How can a protein grip a surface where oily side chains lie among charged ones? This site on a YlxR domain-containing protein from Intrasporangiaceae mixes acidic, basic and nonpolar residues across a helix and nearby loops, and covering any charged group there costs it some of its contact with water. The binder is a nanobody (VHH) of 125 residues.

Target sequence: MADRTGLRAEPSRTCVGCRGTDSWSALLRVVAVTDGDTRGSTPVHLRPDPRHQMPGRGAWLHPRTDCFELAVRRKAFGRALRLQAPVDVSAVAQHLGVQLA

Starting nanobody: EVQLVESGGGVVQPGGSLRLSCAASGFTISDSWMYWYRQAAGIERELIAYIFVLGFTHYVDSVKGRFTISRDNSENTMYLQMNSLRAEDTGLYYCARADPSKLRPPPSEEAITHWGQGTLVTVSS

This is the structural model for those sequences.
């Protein structure tokens, strides 16, 4: 049973793909990493943060291909992370085991 | 009316190959989440592979490296290339469709809206 009363349940987060809420421990945190190149056409690289330990603003995602595709199609990572540049999702895709046919 | 019609099943020896087709009508295949399932006698239907709108694919471990899902949007048809077939691949193969715009969180296989009738694959020596 949750802590004696359930008042100390894990924080909830919203999946940027499906917009559903879940315990933060059930979700993959995704963060933006810049390489210092600011030429405007360089995408911002997204990285999985499965231990929830990387600094900065995070986006949260069910670690499933369906939620991942919804997030990509809806451009939800850039919006959630407040990015003005295109994003590169390839590291997140690799973490999820997603292949592009 | 949405329809999915599978074809290409047959009898093949172990180590052989087959290519299954799923011809779609009543919707655009590239706008849907498309799946291949299979069902052996006496067991539940199991997911084996899918291809999503943006072309993302996934394979279950038992078929990874042997099966390849693809689609031809100009023919509105999905394919499953099956190589190195084994006796345990025997079963009825279904294509299936889900509409991502109608999914409730979190998405699940319960979102399958349409199934084909299936095509039989028999792998026997």
């Amino acid at each position: 049973m949750a802590d004696r009363t359930g008042l100390r349940a894990e924080p909830s987060r919203t999946c940027v793909g499906c917009r559903g809420t879940d315990s933060w421990s059930a979700l993959l945190r995704v963060v933006a990493v810049t390489d210092g190149d600011t030429r405007g056409s360089t995408p911002v690289h997204l990285r999985p943060d499965p231990r929830h330990q990387m600094p900065g603003r995070g986006a949260w995602l069910h670690p499933r291909t369906d939620c991942f595709e919804l997030a990509v199609r809806r451009k939800a990572f850039g919006r959630a992370l407040r990015l003005q540049a295109p994003v590169d999702v390839s590291a997140v895709a690799q973490h999820l085991g997603v292949q592009l046919a | 009316e949405v329809q999915l019609v599978e074809s290409g099943g047959g009898v093949v020896q172990p180590g052989g190959s087959l290519r299954l087709s799923c011809a779609a009508s009543g919707f655009t295949i590239s706008d849907s989440w498309m799946y291949w399932y299979r069902q052996a006698a006496g067991i539940e239907r199991e997911l084996i592979a899918y291809i999503f709108v943006l072309g993302f694919t996934h394979y279950v471990d038992s078929v990874k490296g042997r099966f390849t899902i693809s689609r031809d949007n100009s023919e509105n048809t999905m394919y499953l290339q099956m190589n190195s077939l084994r006796a345990e691949d025997t079963g009825l193969y279904y294509c299936a469709r889900a509409d991502p715009s109608k999914l409730r969180p979190p998405p699940s296989e319960e979102a399958i809206t349409h199934w084909g009738q299936g095509t039989l694959v028999t792998v026997s020596s």

Every structure described here, and every gain or loss in binding, is computed rather than measured. Residues are numbered sequentially along each chain, with no antibody numbering scheme. Each round edits the best design so far, called the reference, and is judged against it.

## Round 1: T57V and T113D

The binder's T57, in CDR2, lies against target A101 and hydrogen bonds to the backbone of target Q99 through both its backbone and its side chain. Binder T113, in CDR3, has no lasting contact with the target. What follows from making T57V and T113D together?

The pair is expected to help, and the variant becomes the reference. V57 keeps the bond between backbones and rests against target Q99 and A101. Elsewhere, binder P105 gains contact with target D66, C67 and L70, while binder W33 and Y50 lose their hydrogen bonds to the helix. Replacing threonine's hydroxyl with a methyl may improve packing, though neither edit is tested alone.

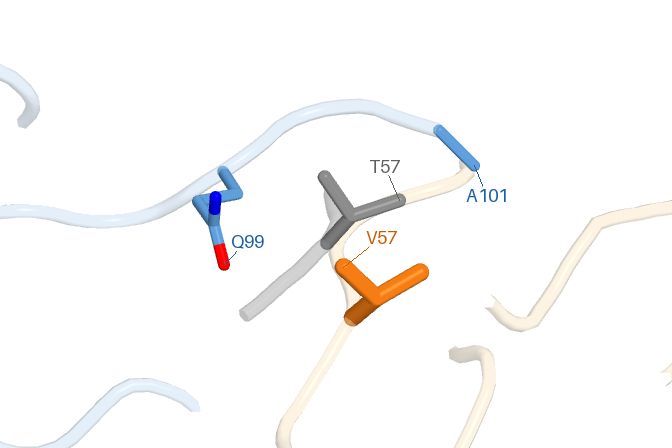
T57V beside target Q99 and A101, with the old side chain in gray, the new one in orange and the target's residues in blue. Throughout, dashed lines are the polar contacts of just the one model drawn; the text goes by what most predictions agree on, which may be fewer bonds.

## Round 2: L103F and E109Y

In the binder's CDR3, L103 only grazes target L70, R73 and R74, and E109 has no consistent partner. How does the design fare with the aromatic edits L103F and E109Y?

It is predicted to bind more tightly, and both edits are carried forward. The pose shifts, with F103 settling against target C18, D66 and L70, and Y109 against target R64. Binder W33 and Y50 recover their hydrogen bonds, while P105 gives up its recent gains. The rings probably cover surface that the old side chains reach poorly, but this round cannot divide the credit.

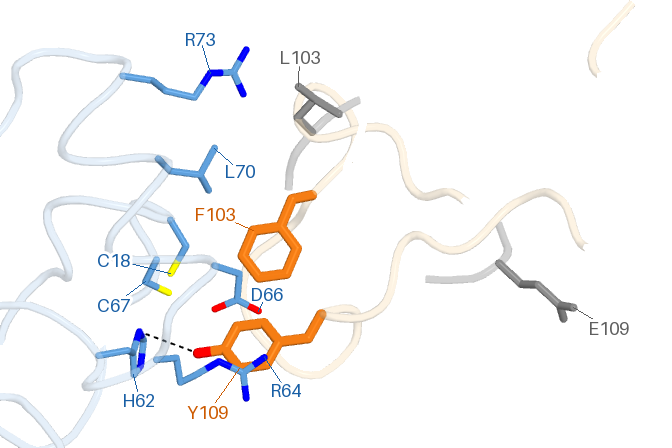
L103F and E109Y with target C18, H62, R64, D66, C67, L70 and R73.

## Round 3: L54N

Binder L54, in CDR2, nestles among target E69, V72 and R73, and its backbone hydrogen bonds to E69. What does L54N, a polar replacement of similar size, do here?

The edit is expected to hurt badly, so the reference stays. No reliable placement on the target emerges, leaving no new contacts to inspect. Leucine plausibly shields target V72 and the hydrocarbon stems of E69 and R73, a job that suits an amide poorly.

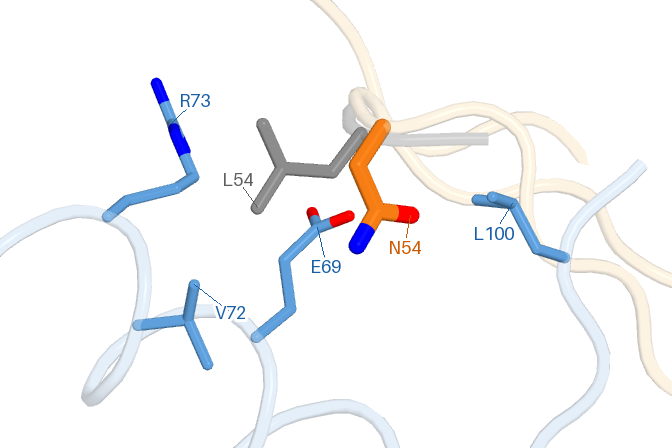
L54N overlaid on the earlier pose, with target E69, V72, R73 and L100.

## Round 4: V53G

Next door, binder V53 touches target R73 and also offers a backbone hydrogen bond to target E69. What happens when V53G removes the side chain?

Much weaker binding is predicted, and the edit is dropped. The complex cannot be modelled with confidence. Glycine could still supply the backbone bond, but it has no side chain to lay against the target's arginine, and its flexibility may loosen CDR2.

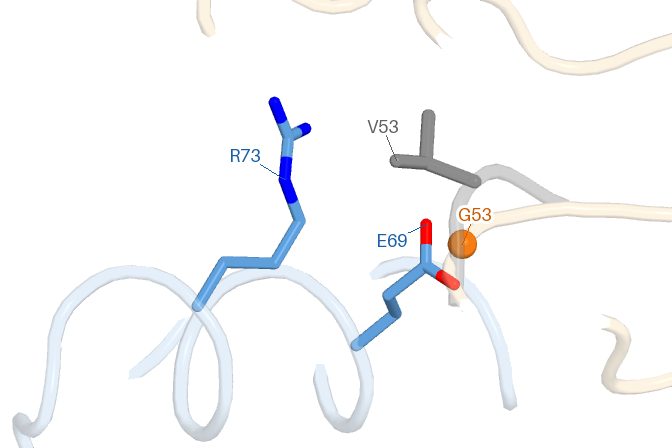
V53G overlaid on the earlier pose, near target E69 and R73.

## Round 5: F103L

Binder F103 covers parts of target C18, D66 and L70. How does F103L, which restores leucine while leaving Y109 in place, compare with the reference?

This variant is predicted to bind more weakly, so F103 remains. Leucine makes only glancing contact with target L70 and R73. This single edit shows that phenylalanine contributes in its own right, probably because its broad ring spans a patch that leucine cannot.

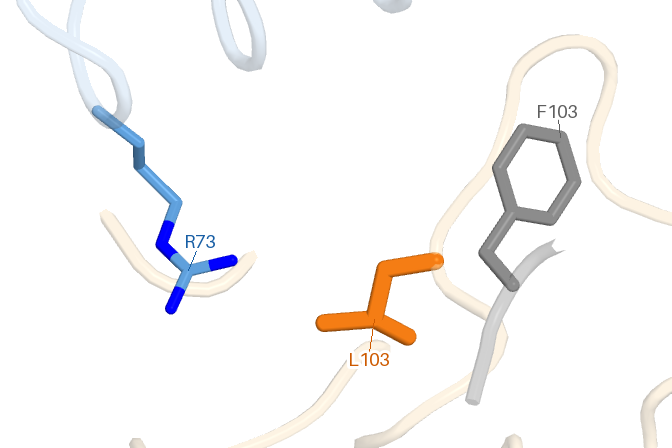
F103L near target R73, with the old binder laid onto the new pose.

## Round 6: L54H and Y109H

The binder's L54 meets target E69, V72 and R73, while its Y109 leans on target R64. What is the effect of placing histidine at both, with L54H and Y109H?

Together they are expected to hurt severely, and neither is kept. The variant has no trustworthy bound arrangement. A polar ring at position 54 may share asparagine's difficulty, although the change at 109 could also contribute.

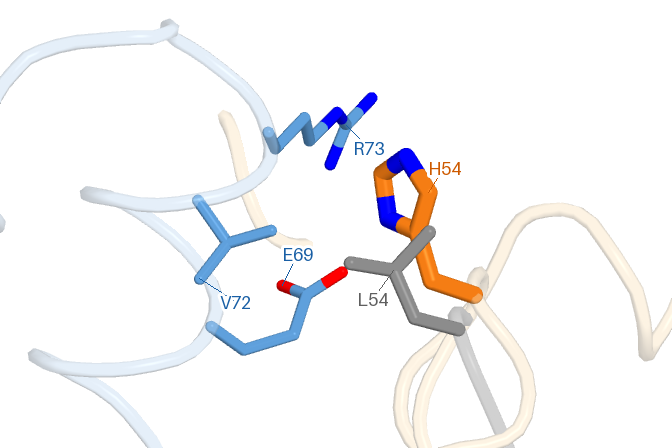
L54H with target E69, V72 and R73.

## Round 7: I51N

Binder I51, in CDR2, just brushes target A101. Is I51N expected to help, hurt or make no difference?

It is expected to hurt a great deal, and I51 is retained. No dependable pose results, and so faint an original contact does not explain the loss. In nanobodies this residue usually points into the fold, so asparagine may disturb the support beneath CDR2.

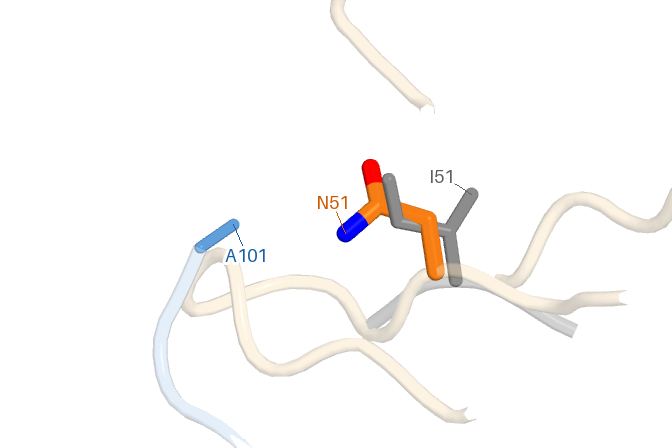
I51N near target A101.

## Round 8: W33H and F103N

Binder W33, in CDR1, lies over target D66 and L70 and hydrogen bonds to E69. Binder F103 touches the same D66 and L70, along with target C18. What comes of combining W33H and F103N?

The prediction is for far weaker binding, and the reference holds. Where this variant would sit is uncertain. Both replacements are smaller and more polar, which probably removes cover from target L70, but their separate effects are unknown.

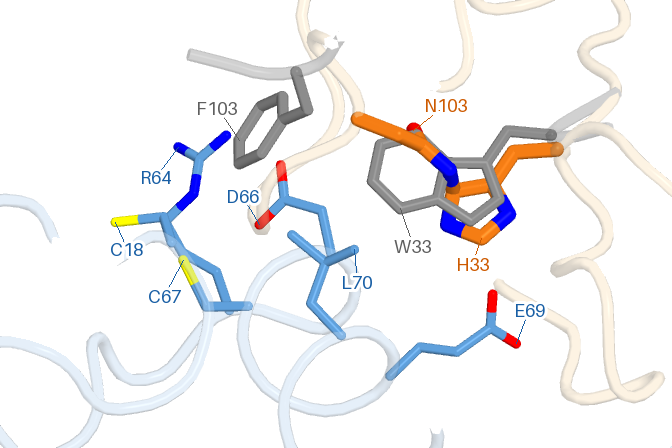
W33H and F103N overlaid on the earlier pose, with target C18, R64, D66, C67, E69 and L70.

## Round 9: F52Y and F56L

In CDR2, binder F52 contacts target T65, D66 and E69, and binder F56 sits among target F68, E69, V98 and L100. F52Y adds a hydroxyl, and F56L exchanges a ring for a branched chain. How does the combination do?

It is predicted to bind much more weakly and is set aside. Without a credible pose, the cause remains open. Leucine may underfill the largely nonpolar patch around position 56, the hydroxyl at 52 may crowd the target's helix, or both.

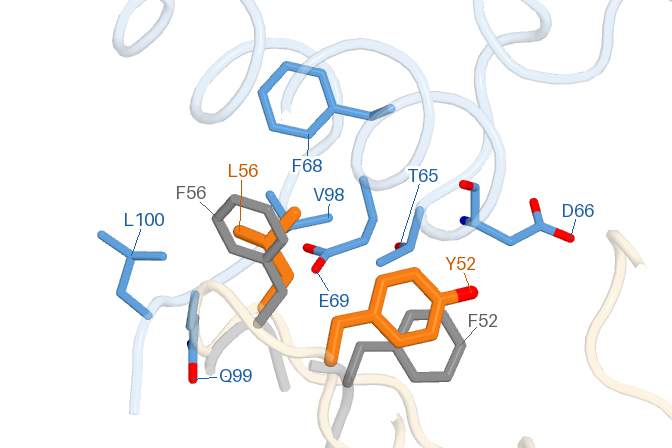
F52Y and F56L with target T65, D66, F68, E69, V98, Q99 and L100.

## Round 10: F52L

The reference still has F52 against target T65, D66 and E69. What if F52L alone replaces that ring?

Tighter binding is predicted, and L52 enters the reference. Leucine touches the same target residues, while binder Y50 loses its hydrogen bond to target T65. The contacts do not account for the gain, though a smaller nonpolar side chain may fit more comfortably against the helix.

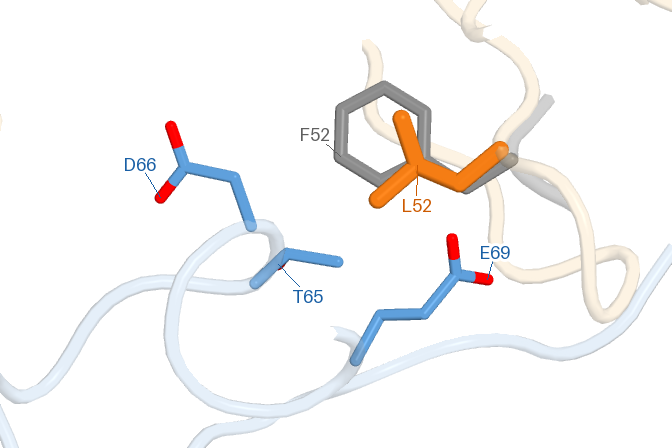
F52L with target T65, D66 and E69.

## Round 11: Y50R

Binder Y50, at the start of CDR2, rests on target T65, next to the acidic D66. How does a positive charge, introduced by Y50R, affect the design?

The edit is expected to hurt considerably, so tyrosine stays. Arginine still reaches target T65 but gains no salt bridge, and binder L52 loses touch with target D66. A flexible, charged chain may be costly to bury here and may brace its neighbours less well than a ring.

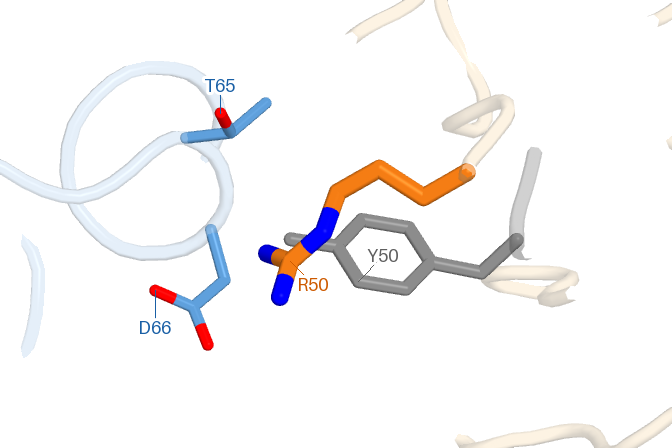
Y50R beside target T65 and D66.

## Round 12: Y50R and F56E

With binder Y50 on target T65 and binder F56 against target F68, E69, V98 and L100, what results from pairing Y50R with F56E?

This design is predicted to bind far more weakly, and the reference is unchanged. No convincing complex is found. Glutamate would bring a negative charge to nonpolar residues and to target E69, which seems unfavorable. However, Y50R alone already carries a large predicted penalty, so the share due to F56E is unclear.

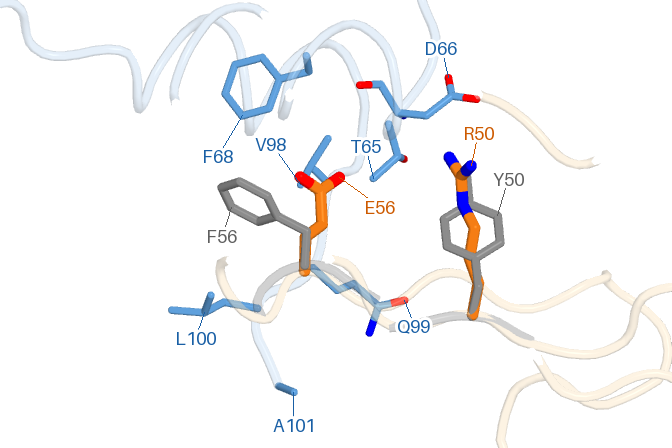
Y50R and F56E overlaid on the earlier pose, with target T65, D66, F68, V98, Q99, L100 and A101.

## Round 13: V53I

Binder V53 lies against target R73, with its backbone bonded to target E69. What difference does the extra carbon of V53I make?

The edit is expected to help, and it is carried forward. I53 keeps the same bond and the same partners. It may cover more of the hydrocarbon stem of target R73 while preserving valine's branching near the backbone, a reading consistent with the glycine result.

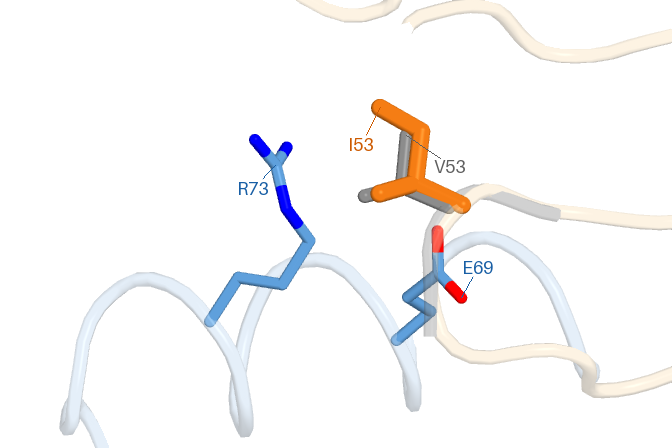
V53I with target E69 and R73.

## Round 14: Y50S and L54G

The binder's Y50 touches target T65, and its L54 fits against target E69, V72 and R73. What happens when Y50S and L54G shrink both?

Binding is predicted to be much weaker, and both edits are discarded. S50 has no stable contact, and G54 retains only the backbone bond to target E69. Other contacts rearrange, with binder H58 now reaching target T65 and binder P106 leaving target H62. The backbone bond apparently cannot make up for lost side-chain packing, though the penalty cannot be assigned to either edit alone.

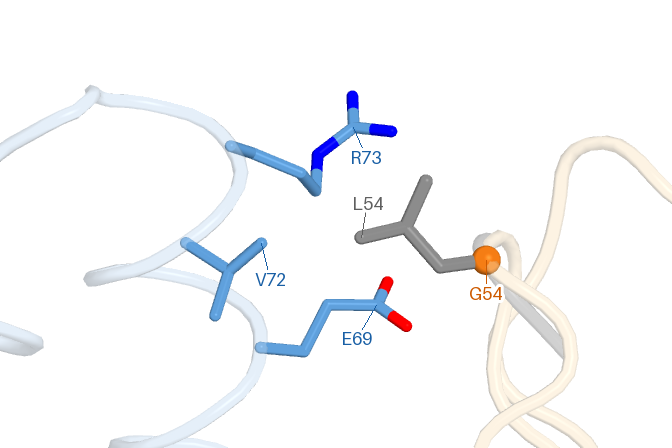
L54G with target E69, V72 and R73.

## Round 15: I53R

Binder I53 has oppositely charged partners, touching target R73 and bonding through its backbone to target E69. How does I53R fare between them?

It is expected to hurt greatly, so I53 stays. R53 keeps the backbone bond and forms a salt bridge with target E69, but it also comes close to the positive R73. The pose shifts: binder W33 loses target L70, binder Y50 moves from target T65 to V98, and binder F56 picks up target V89 and A93. Repulsion and disturbed packing probably outweigh the new ion pair.

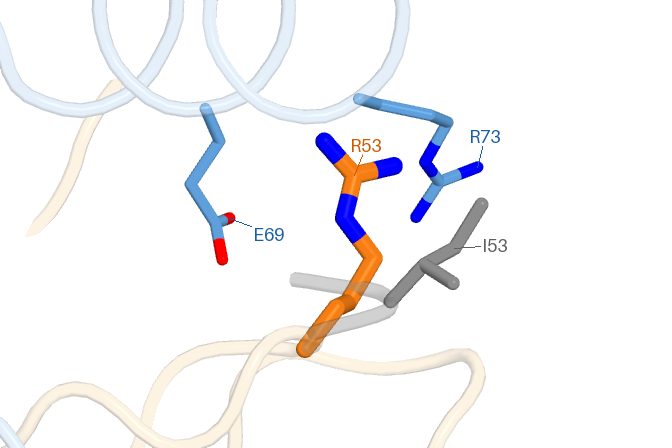
I53R with target E69 and R73.

## Round 16: I53N

Binder I53 again starts against target R73, with its backbone bond to target E69. What does the polar but uncharged edit I53N bring?

The variant is predicted to bind far more weakly and is not adopted. N53 preserves both interactions, while binder H58 gains target T65 and binder P106 loses target H62. These modest changes hardly explain so large a drop. Taken with the other variants at 53, the result suggests a need for a branched, nonpolar side chain.

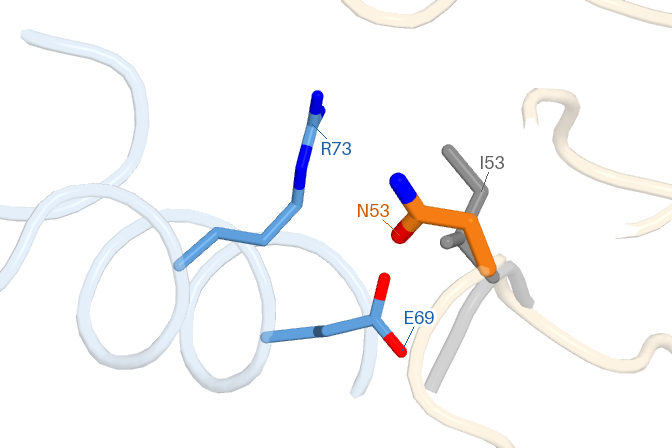
I53N with target E69 and R73.

## What the predictions favor

The best design overall is the reference from round 13: EVQLVESGGGVVQPGGSLRLSCAASGFTISDSWMYWYRQAAGIERELIAYILILGFVHYVDSVKGRFTISRDNSENTMYLQMNSLRAEDTGLYYCARADPSKFRPPPSYEAIDHWGQGTLVTVSS

It carries F52L, V53I, T57V, L103F, E109Y and T113D, and is predicted to bind much more tightly than the starting nanobody.

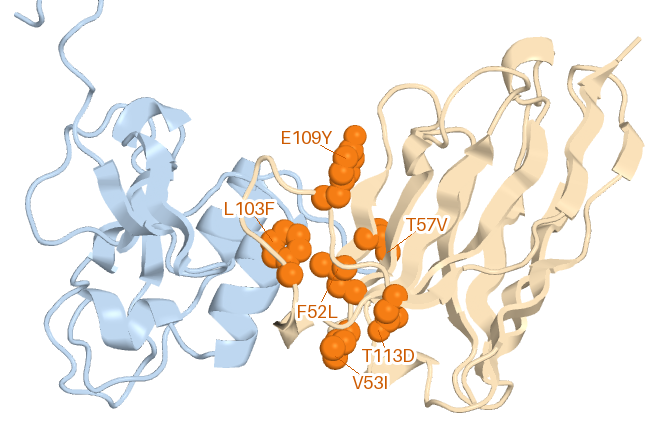
The whole final complex, with the target in pale blue, the binder in pale orange and the side chains that differ from the start as orange spheres.

In this confidently modelled interface, CDR2 carries most of the contact. The predictions favor nonpolar binder side chains along the target's helix: leucine over phenylalanine at 52, isoleucine over valine at 53, and leucine at 54. Target E69 takes hydrogen bonds from binder W33 and the backbones of I53 and L54. Binder G55 and V57 pair their backbones with target A101 and Q99, respectively.

Around these residues, the predictions favor aromatic rings: binder Y50 on target T65, and binder F103 over target C18, D66 and L70. Binder W33 also covers L70, and binder F56 meets target F68, V98 and L100, although these two are only ever edited in pairs. Binder P105 and P106 extend the interface onto the target's loops. The individual value of V57, Y109 and D113 is unresolved, and the latter two are absent from the final contacts.

The predictions argue against glycine or polar side chains at binder positions 53 and 54, arginine at 50 or 53, and asparagine at the probably structural position 51. For all its charges, this site is modelled to prefer close nonpolar packing, with neutral hydrogen-bond partners for its polar groups.